Designing a minibinder against a HEAT repeat protein

A tryptophan just before the end of the target chain offers a binder a broad aromatic surface. The target is a HEAT repeat protein from Micromonosporaceae, and the design is a 70-residue minibinder. Every structure and binding verdict here comes from computation, not experiment.

Target sequence: MPRPDPPPSALAAATSPDWATRAQAAQQLAPWADRDDIAAILSELVLDTGDTFVTESACVALLERGDVHGIRLIARAIVKLDYLVARVAANAEYPVYSSHIDHIYEAVSRHLLPNGPVHEVLNTCNTLSQDPDTDTAAGAAELLQWVRPWA

Starting binder: MRRRRRDSRFRRRRHGERPPRYEIAYDLFMAALFMLRDVDEDDEELRQLLIERAKEAWEEFEEEYDRYRR

Modelled complex:
Amino acid sequence: MPRPDPPPSALAAATSPDWATRAQAAQQLAPWADRDDIAAILSELVLDTGDTFVTESACVALLERGDVHGIRLIARAIVKLDYLVARVAANAEYPVYSSHIDHIYEAVSRHLLPNGPVHEVLNTCNTLSQDPDTDTAAGAAELLQWVRPWA
Amino acid sequence: MRRRRRDSRFRRRRHGERPPRYEIAYDLFMAALFMLRDVDEDDEELRQLLIERAKEAWEEFEEEYDRYRR
């Protein structure tokens, strides 16, 4: 039986001005993270400029998939954040993305608490660290460092 | 330095205001995580201690944040 399309209400919710609605959208859309169009939406929610709770909620939802598709998106987001932070150099104001990486780290750590799937996540990160896409590989290498102490 | 700007779980505080208990618990949780990331792989005793501190702090955060939201 073919998988139904994501609910149109979840797609609309992903761009809501309300942070709680956007966080809920990430949860509702995460099952479709293997589709490029939905993956792009979820990647934007991980990089949400309005509220890092949305970032954290999106990462939790992606991790709860239990597969490579969620972890790949998180790895790619980490590298994009590193790039964005480095590019926003000596502007006078606090950079928009200054704390996102810490909230991703929080979400990953919570997923491994209290008896989370440490070995499954490690194995996925090991595989992705050798991915031909260099951004995926670099992000997975950083994730490995975060996950390894839990093993 | 903990950076929590634009995180709706945390209310901005006036200068000198004492942090609520859930925020203290969250800070302890993140401190344990940052130390865990840097712990020597061979220091099994410290590693396990930091894992336990993180578990305890997160459980306290969840309890206190739920109480705060009510």
């Amino acid at each position: 039986m073919p998988r139904p399309d994501p609910p149109p209400s979840a797609l609309a919710a992903a761009t809501s001005p309300d942070w709680a609605t956007r966080a809920q959208a990430a949860q509702q859309l995460a099952p479709w993270a293997d589709r490029d169009d939905i993956a792009a939406i979820l990647s934007e929610l991980v990089l949400d400029t309005g509220d890092t709770f949305v970032t954290e909620s999106a990462c939790v939802a992606l991790l709860e998939r239990g597969d490579v598709h969620g972890i790949r998106l998180i790895a790619r987001a980490i590298v994009k954040l590193d790039y964005l932070v480095a590019r926003v150099a000596a502007n006078a104001e606090y950079p928009v993305y200054s704390s996102h990486i810490d909230h991703i780290y929080e979400a990953v750590s919570r997923h491994l608490l209290p008896n989370g799937p440490v070995h499954e996540v490690l194995n996925t990160c090991n595989t992705l660290s050798q991915d031909p896409d260099t951004d995926t590989a670099a992000g997975a290498a950083e994730l490995l460092q975060w996950v390894r102490p839990w093993a | 330095m903990r950076r929590r700007r634009r995180d709706s779980r945390f209310r901005r505080r006036r200068h000198g205001e004492r942090p609520p208990r859930y925020e203290i618990a969250y800070d302890l949780f993140m401190a344990a995580l940052f130390m865990l990331r840097d712990v020597d792989e061979d220091d099994e005793e410290l590693r396990q201690l930091l894992i336990e501190r993180a578990k305890e702090a997160w459980e306290e955060f969840e309890e206190e944040y739920d109480r705060y939201r009510r």

The binder's first helix lies against target Tyr105, Glu106 and Trp150, its second helix meets Leu113 and Trp150, and its arginine-rich N-terminal loop reaches Asp51 and Thr52. Each step mutates the template, the best binder so far, which changes only when a variant improves on it.

Step 1 is Arg6Tyr. Loop residue Arg6 hydrogen-bonds to the backbone of target Thr49 and, through its own backbone, to Thr52. The predicted effect on binding is about neutral. Tyr6 finds no steady partner and the pose shifts, but binder Arg5 gains a salt bridge to target Glu56, which may compensate.

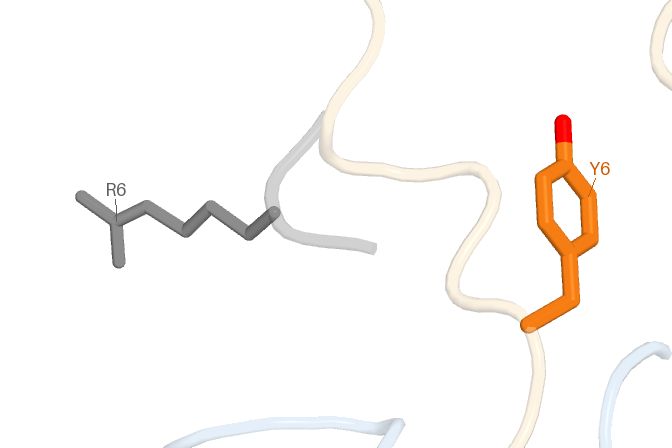
Arg6Tyr, with the old binder laid onto the new pose and no target residue close enough to draw; close-ups show old side chains in gray, new ones in orange and target residues in blue. In every panel, a dashed line is a polar contact in that particular model; only those that persist from model to model count as bonds in the text.

Step 2 is Leu33Phe + Ile51Leu. Leu33, in the first helix, sits against target Tyr105, Ser109 and Trp150, and Ile51, in the second, also touches Trp150. The computed verdict is strongly unfavorable, with no reliable pose. A ring may crowd position 33, though either mutation could be responsible.

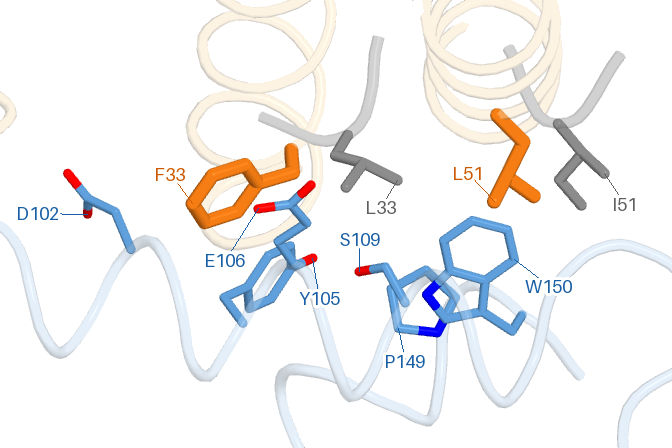
Leu33Phe + Ile51Leu near target Tyr105, Ser109, Pro149 and Trp150.

Step 3 is Arg9Leu + Ala54Arg. Loop residue Arg9 rests on target Phe53 and forms salt bridges with Glu56 and Glu106, while Ala54, in the second helix, grazes Leu113. Swap these in and the binder is predicted to be far weaker. It cannot be placed confidently; lost charge pairing and added bulk are both plausible causes.

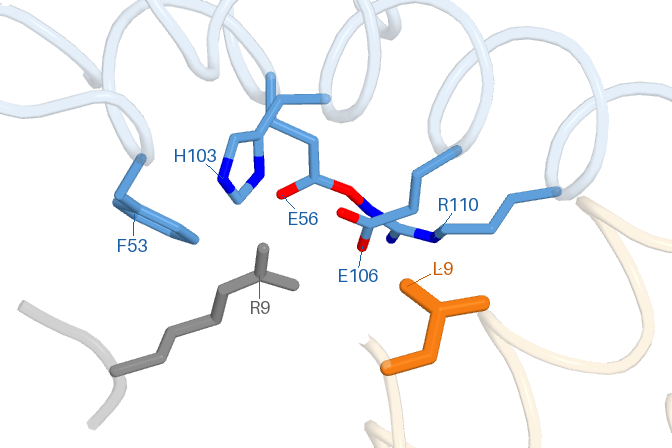
Arg9Leu, laid onto the earlier pose, near target Phe53, Glu56 and Glu106.

Step 4 is Leu33Trp + Phe34Met. Both original residues touch target Tyr105, and Phe34 also reaches Asp102. The predicted call is strongly unfavorable. No dependable pose emerges, perhaps because tryptophan is too large or because the ring at position 34 is missed.

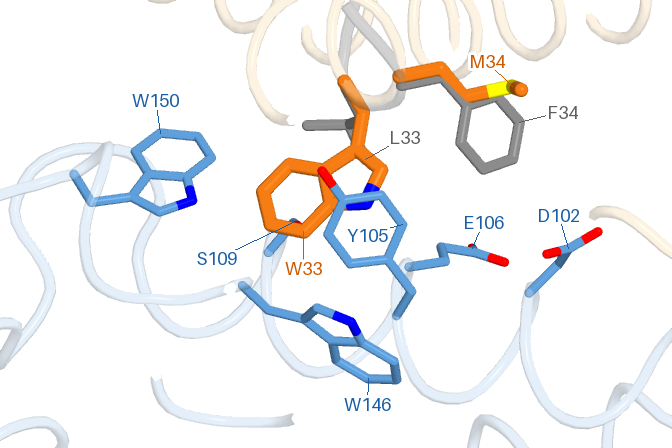
Leu33Trp + Phe34Met, laid onto the earlier pose, near target Asp102, Tyr105 and Trp150.

Step 5 is Ala54Phe, replacing the methyl group that brushes target Leu113. The modelled binding verdict is strongly unfavorable, and the pose is uncertain. Together with step 3, this suggests little room for a large side chain here.

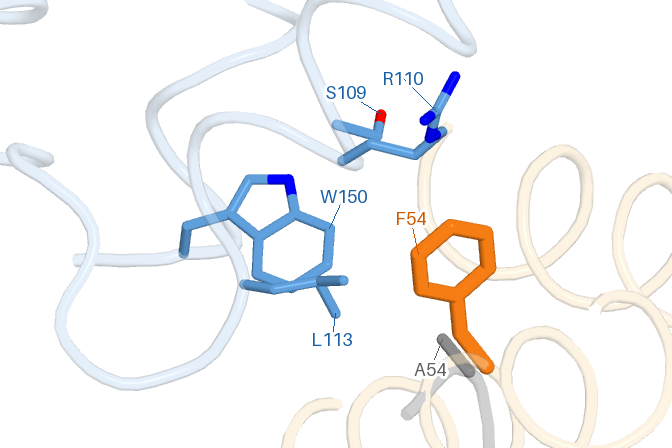
Ala54Phe near target Ser109, Arg110, Leu113 and Trp150.

Step 6 is Leu33Arg, at the leucine nestled against target Tyr105 and Trp150. With it, the binder is expected to end up much weaker, without a credible pose. Arginine is long and charged, and all the replacements so far fit the idea that this spot prefers a compact nonpolar group.

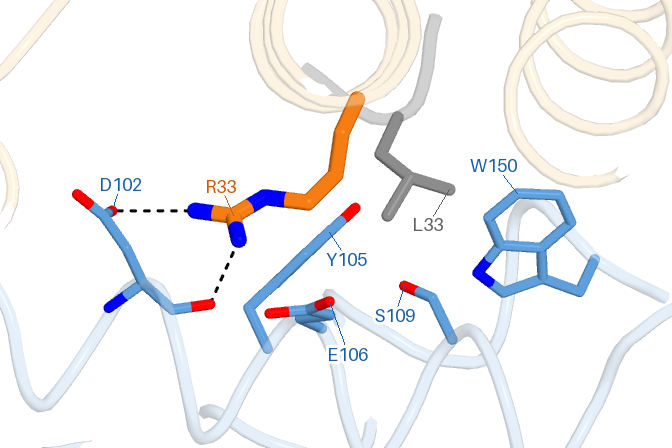
Leu33Arg near target Tyr105, Ser109 and Trp150.

Step 7 is Ser8Gly. Loop residue Ser8 leans on target Trp19 and hydrogen-bonds to it and to Asp51. The predicted effect is favorable, and this variant becomes the template. Gly8 keeps only the backbone hydrogen bond to Asp51, while binder Arg2 gains contact with target Asp102. Glycine's flexibility may let the loop settle more comfortably.

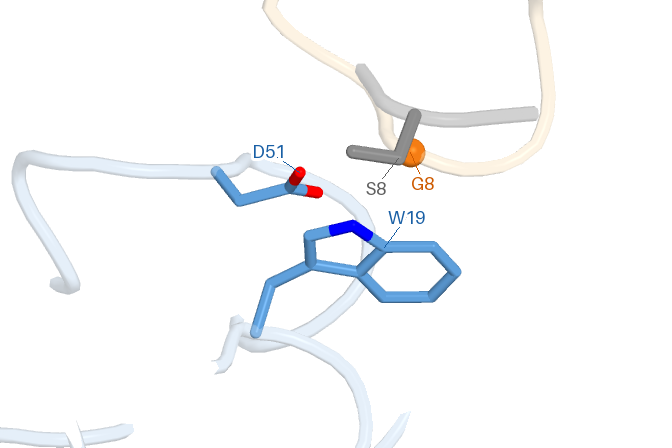
Ser8Gly near target Trp19 and Asp51.

Step 8 is Arg4Asn + Leu33Ile. Loop residue Arg4 has no lasting contact, whereas Leu33 touches target Tyr105, Ser109 and Trp150. The computed verdict is favorable, and both mutations join the template. Asn4 remains free, and Ile33 keeps leucine's contacts, including a backbone hydrogen bond to Tyr105. Isoleucine fits the apparent preference for compact nonpolar groups, but the contacts do not explain the gain, and neither mutation can be credited alone.

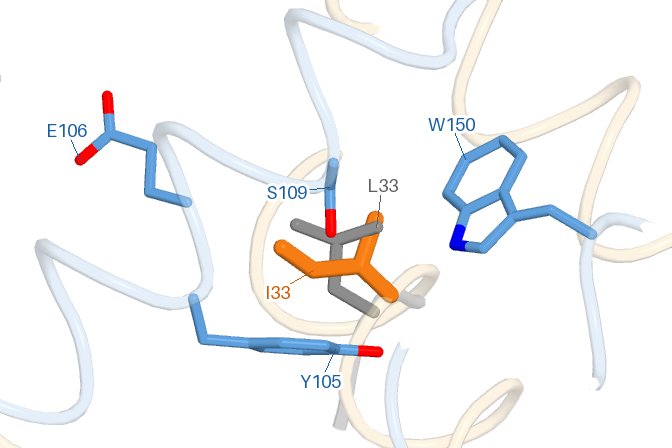
Leu33Ile near target Tyr105, Ser109 and Trp150.

Step 9 is Lys55Asp. In the template, this second-helix lysine only skims target Leu113. Make the swap and predicted binding is far weaker, with no trustworthy pose. So slight a contact hardly explains that; aspartate may destabilize the helix or upset the charge balance.

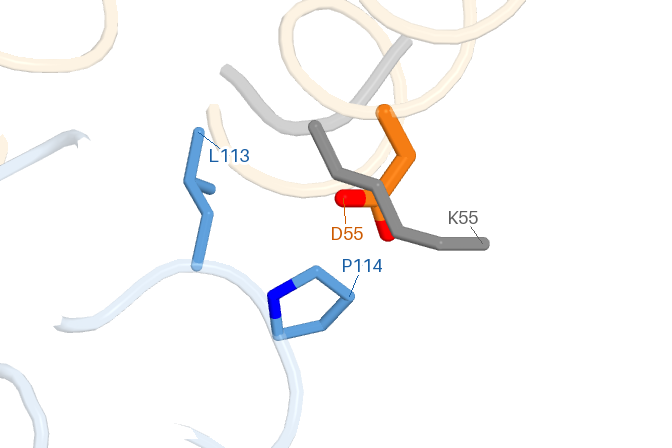
Lys55Asp, laid onto the earlier pose, near target Leu113 and Pro114.

Step 10 is Arg6Tyr + Pro20Leu, both in loop regions. Arg6 now has a salt bridge to target Asp51 alongside its backbone bonds to Thr52, and Pro20 has no steady partner. The predicted call is strongly unfavorable. Neither new residue holds the target, the pose moves, and binder Gly8 loses its bond to Asp51. The loop seems to lose its anchorage, though removing a rigid proline may also matter.

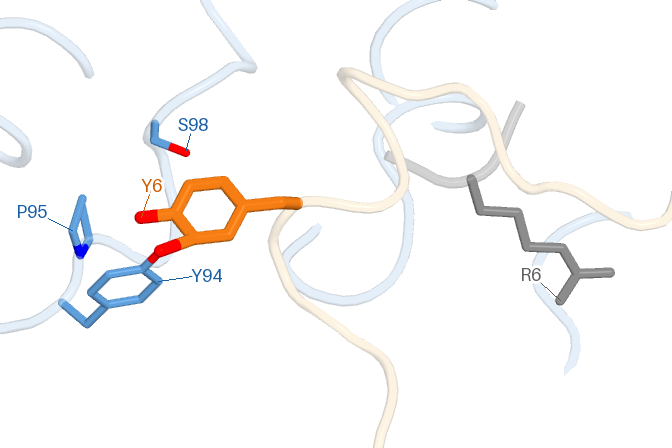
Arg6Tyr, with the old binder laid onto the new pose, near target Tyr94, Pro95 and Ser98.

Step 11 is Arg5Tyr + Arg53Glu. Loop residue Arg5 lies against target Thr52 and Ser99, while Arg53, in the second helix, makes no lasting contact. The modelled verdict is unfavorable. Tyr5 gains a backbone hydrogen bond to target His103, but binder Arg6 loses its bonds to Thr52. That trade or the charge reversal at position 53 could be the cause.

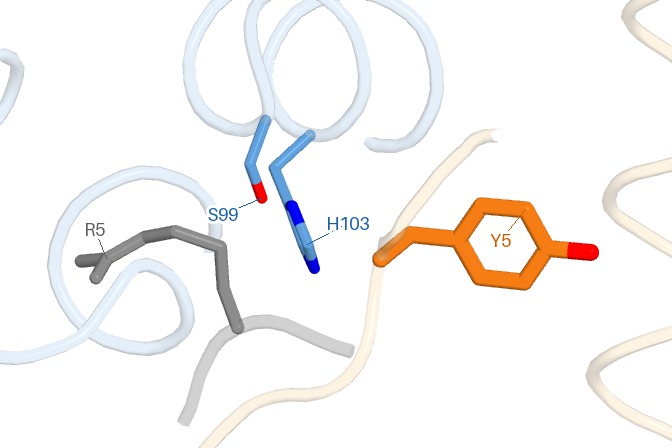
Arg5Tyr, with the old binder laid onto the new pose, near target Ser99 and His103.

Step 12 is Arg6Tyr alone, replacing the arginine that holds target Asp51 and Thr52. The binder is predicted to end up weaker. Tyr6 holds neither, the pose shifts, and binder Asp7 and Arg9 leave target Phe53. Unlike in step 1, there is a salt bridge to lose here, which may explain the difference.

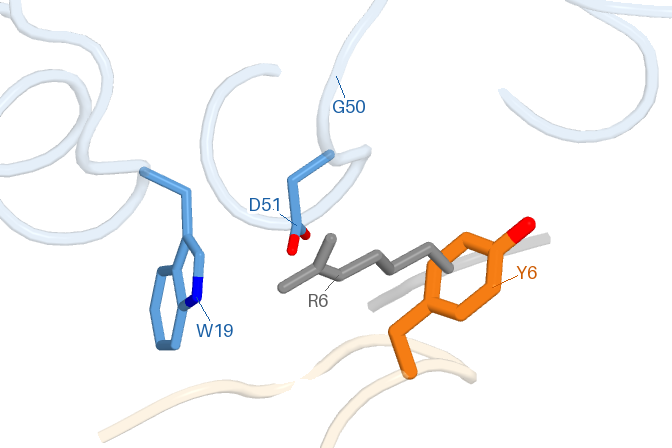
Arg6Tyr near target Trp19, Gly50 and Asp51.

Step 13 is Arg53Glu alone, at a binder position with no steady contact. The computed effect is strongly unfavorable. Glu53 also stays clear of the target, and binder Arg9 even gains a salt bridge to target Glu56, so the contacts offer no explanation. As in steps 9 and 11, added negative charge may suit this rather acidic target poorly.

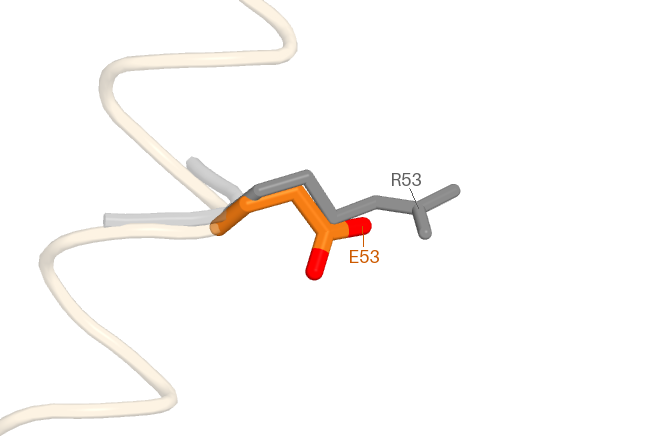
Arg53Glu, with no target residue close enough to draw.

Step 14 is Arg6Tyr + Ile51Lys. Arg6 engages target Asp51 and Thr52, and Ile51 rests on Trp150. The predicted verdict is roughly neutral. Tyr6 lacks the salt bridge but this time keeps the backbone bonds to Thr52, while Lys51 touches Trp150 and hydrogen-bonds to its backbone. Keeping the loop seated may soften the loss of arginine.

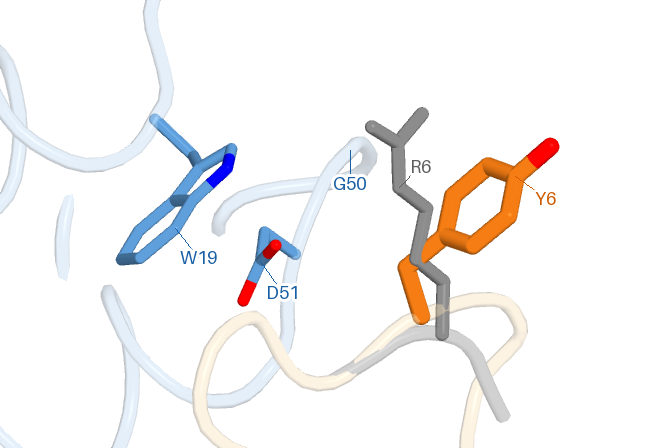
Arg6Tyr near target Trp19, Gly50 and Asp51.

Step 15 is Ile51Lys alone, changing the side chain against target Trp150. The variant is expected to bind much like the template. Lysine's hydrocarbon stem probably stands in for isoleucine, and its added hydrogen bond to the Trp150 backbone brings no clear benefit, perhaps because water competes for it.

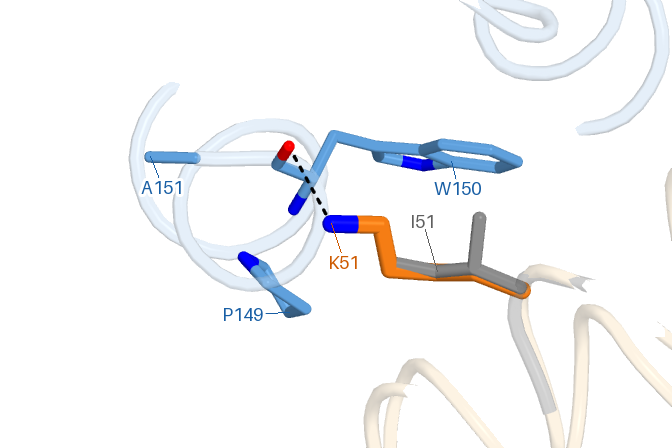
Ile51Lys near target Pro149, Trp150 and Ala151.

Step 16 is Glu41Pro, in the loop between the helices, where glutamate just reaches target Arg148. The modelled call is about neutral. Pro41 makes no steady contact and binder Arg37 leaves target Trp146, suggesting that these contacts contribute little.

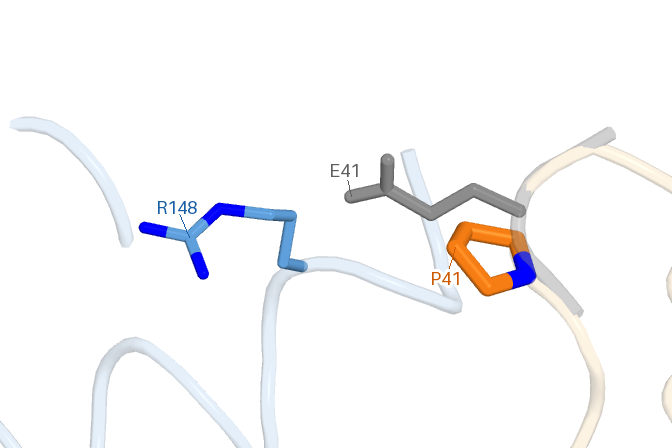
Glu41Pro near target Arg148.

Step 17 is Ile51Lys + Glu52Arg. Ile51 lies on target Trp150, and its neighbor Glu52 has no lasting partner. The predicted verdict is approximately neutral. Lys51 again touches and hydrogen-bonds to Trp150, Arg52 stays free, and binder Arg6 gains a bond to the backbone of target Gly50. Extra positive charge does not appear to help in itself.

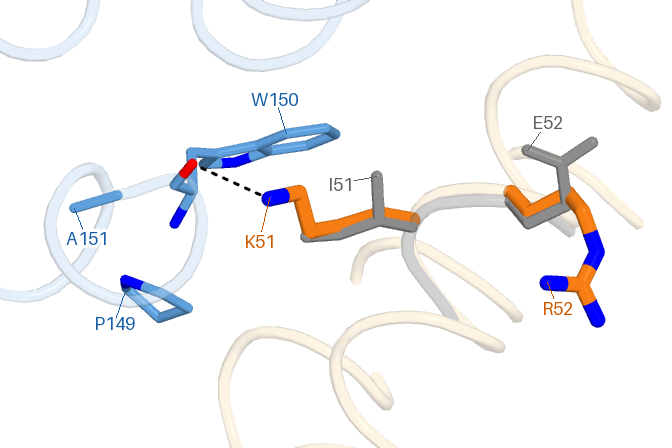
Ile51Lys + Glu52Arg near target Pro149, Trp150 and Ala151.

The best design is the template from step 8, carrying Arg4Asn + Ser8Gly + Leu33Ile. It has a confidently modelled interface and is predicted to bind better than the starting design.

Final binder: MRRNRRDGRFRRRRHGERPPRYEIAYDLFMAAIFMLRDVDEDDEELRQLLIERAKEAWEEFEEEYDRYRR

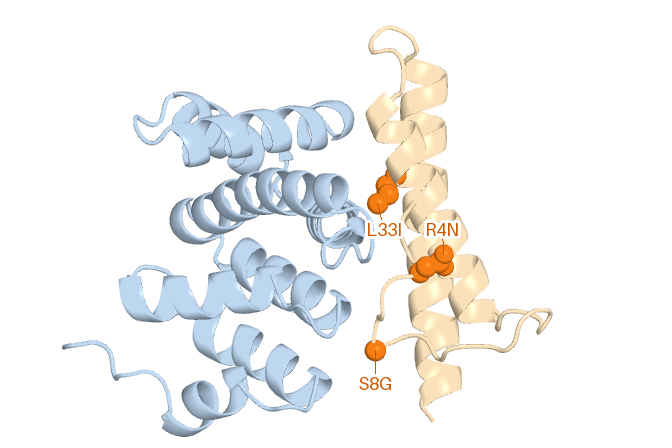
The whole final complex, with the target in pale blue, the binder in pale orange and side chains that differ from the start as orange spheres.

For this target, the predictions favor a compact aliphatic residue at binder position 33, against target Tyr105, Ser109 and Trp150. Around it, the model places binder Phe34 on target Tyr105, Leu36 on Trp150, and Phe29 and Trp58 on Arg110 and Leu113, while binder Tyr26 hydrogen-bonds to target Glu106. Position 51 accepts isoleucine or lysine, and position 54 is best kept small.

In the loop, the predictions favor glycine at 8 and keeping arginine at 6, paired with target Asp51 and backbone-bonded to Thr52. Binder Arg9, paired with target Glu106, also seems worth keeping, though it is never changed alone. They argue against arginine and probably aromatic rings at 33, bulk at 54, and acidic replacements at 53 or 55, even though those last positions have little or no contact with the target.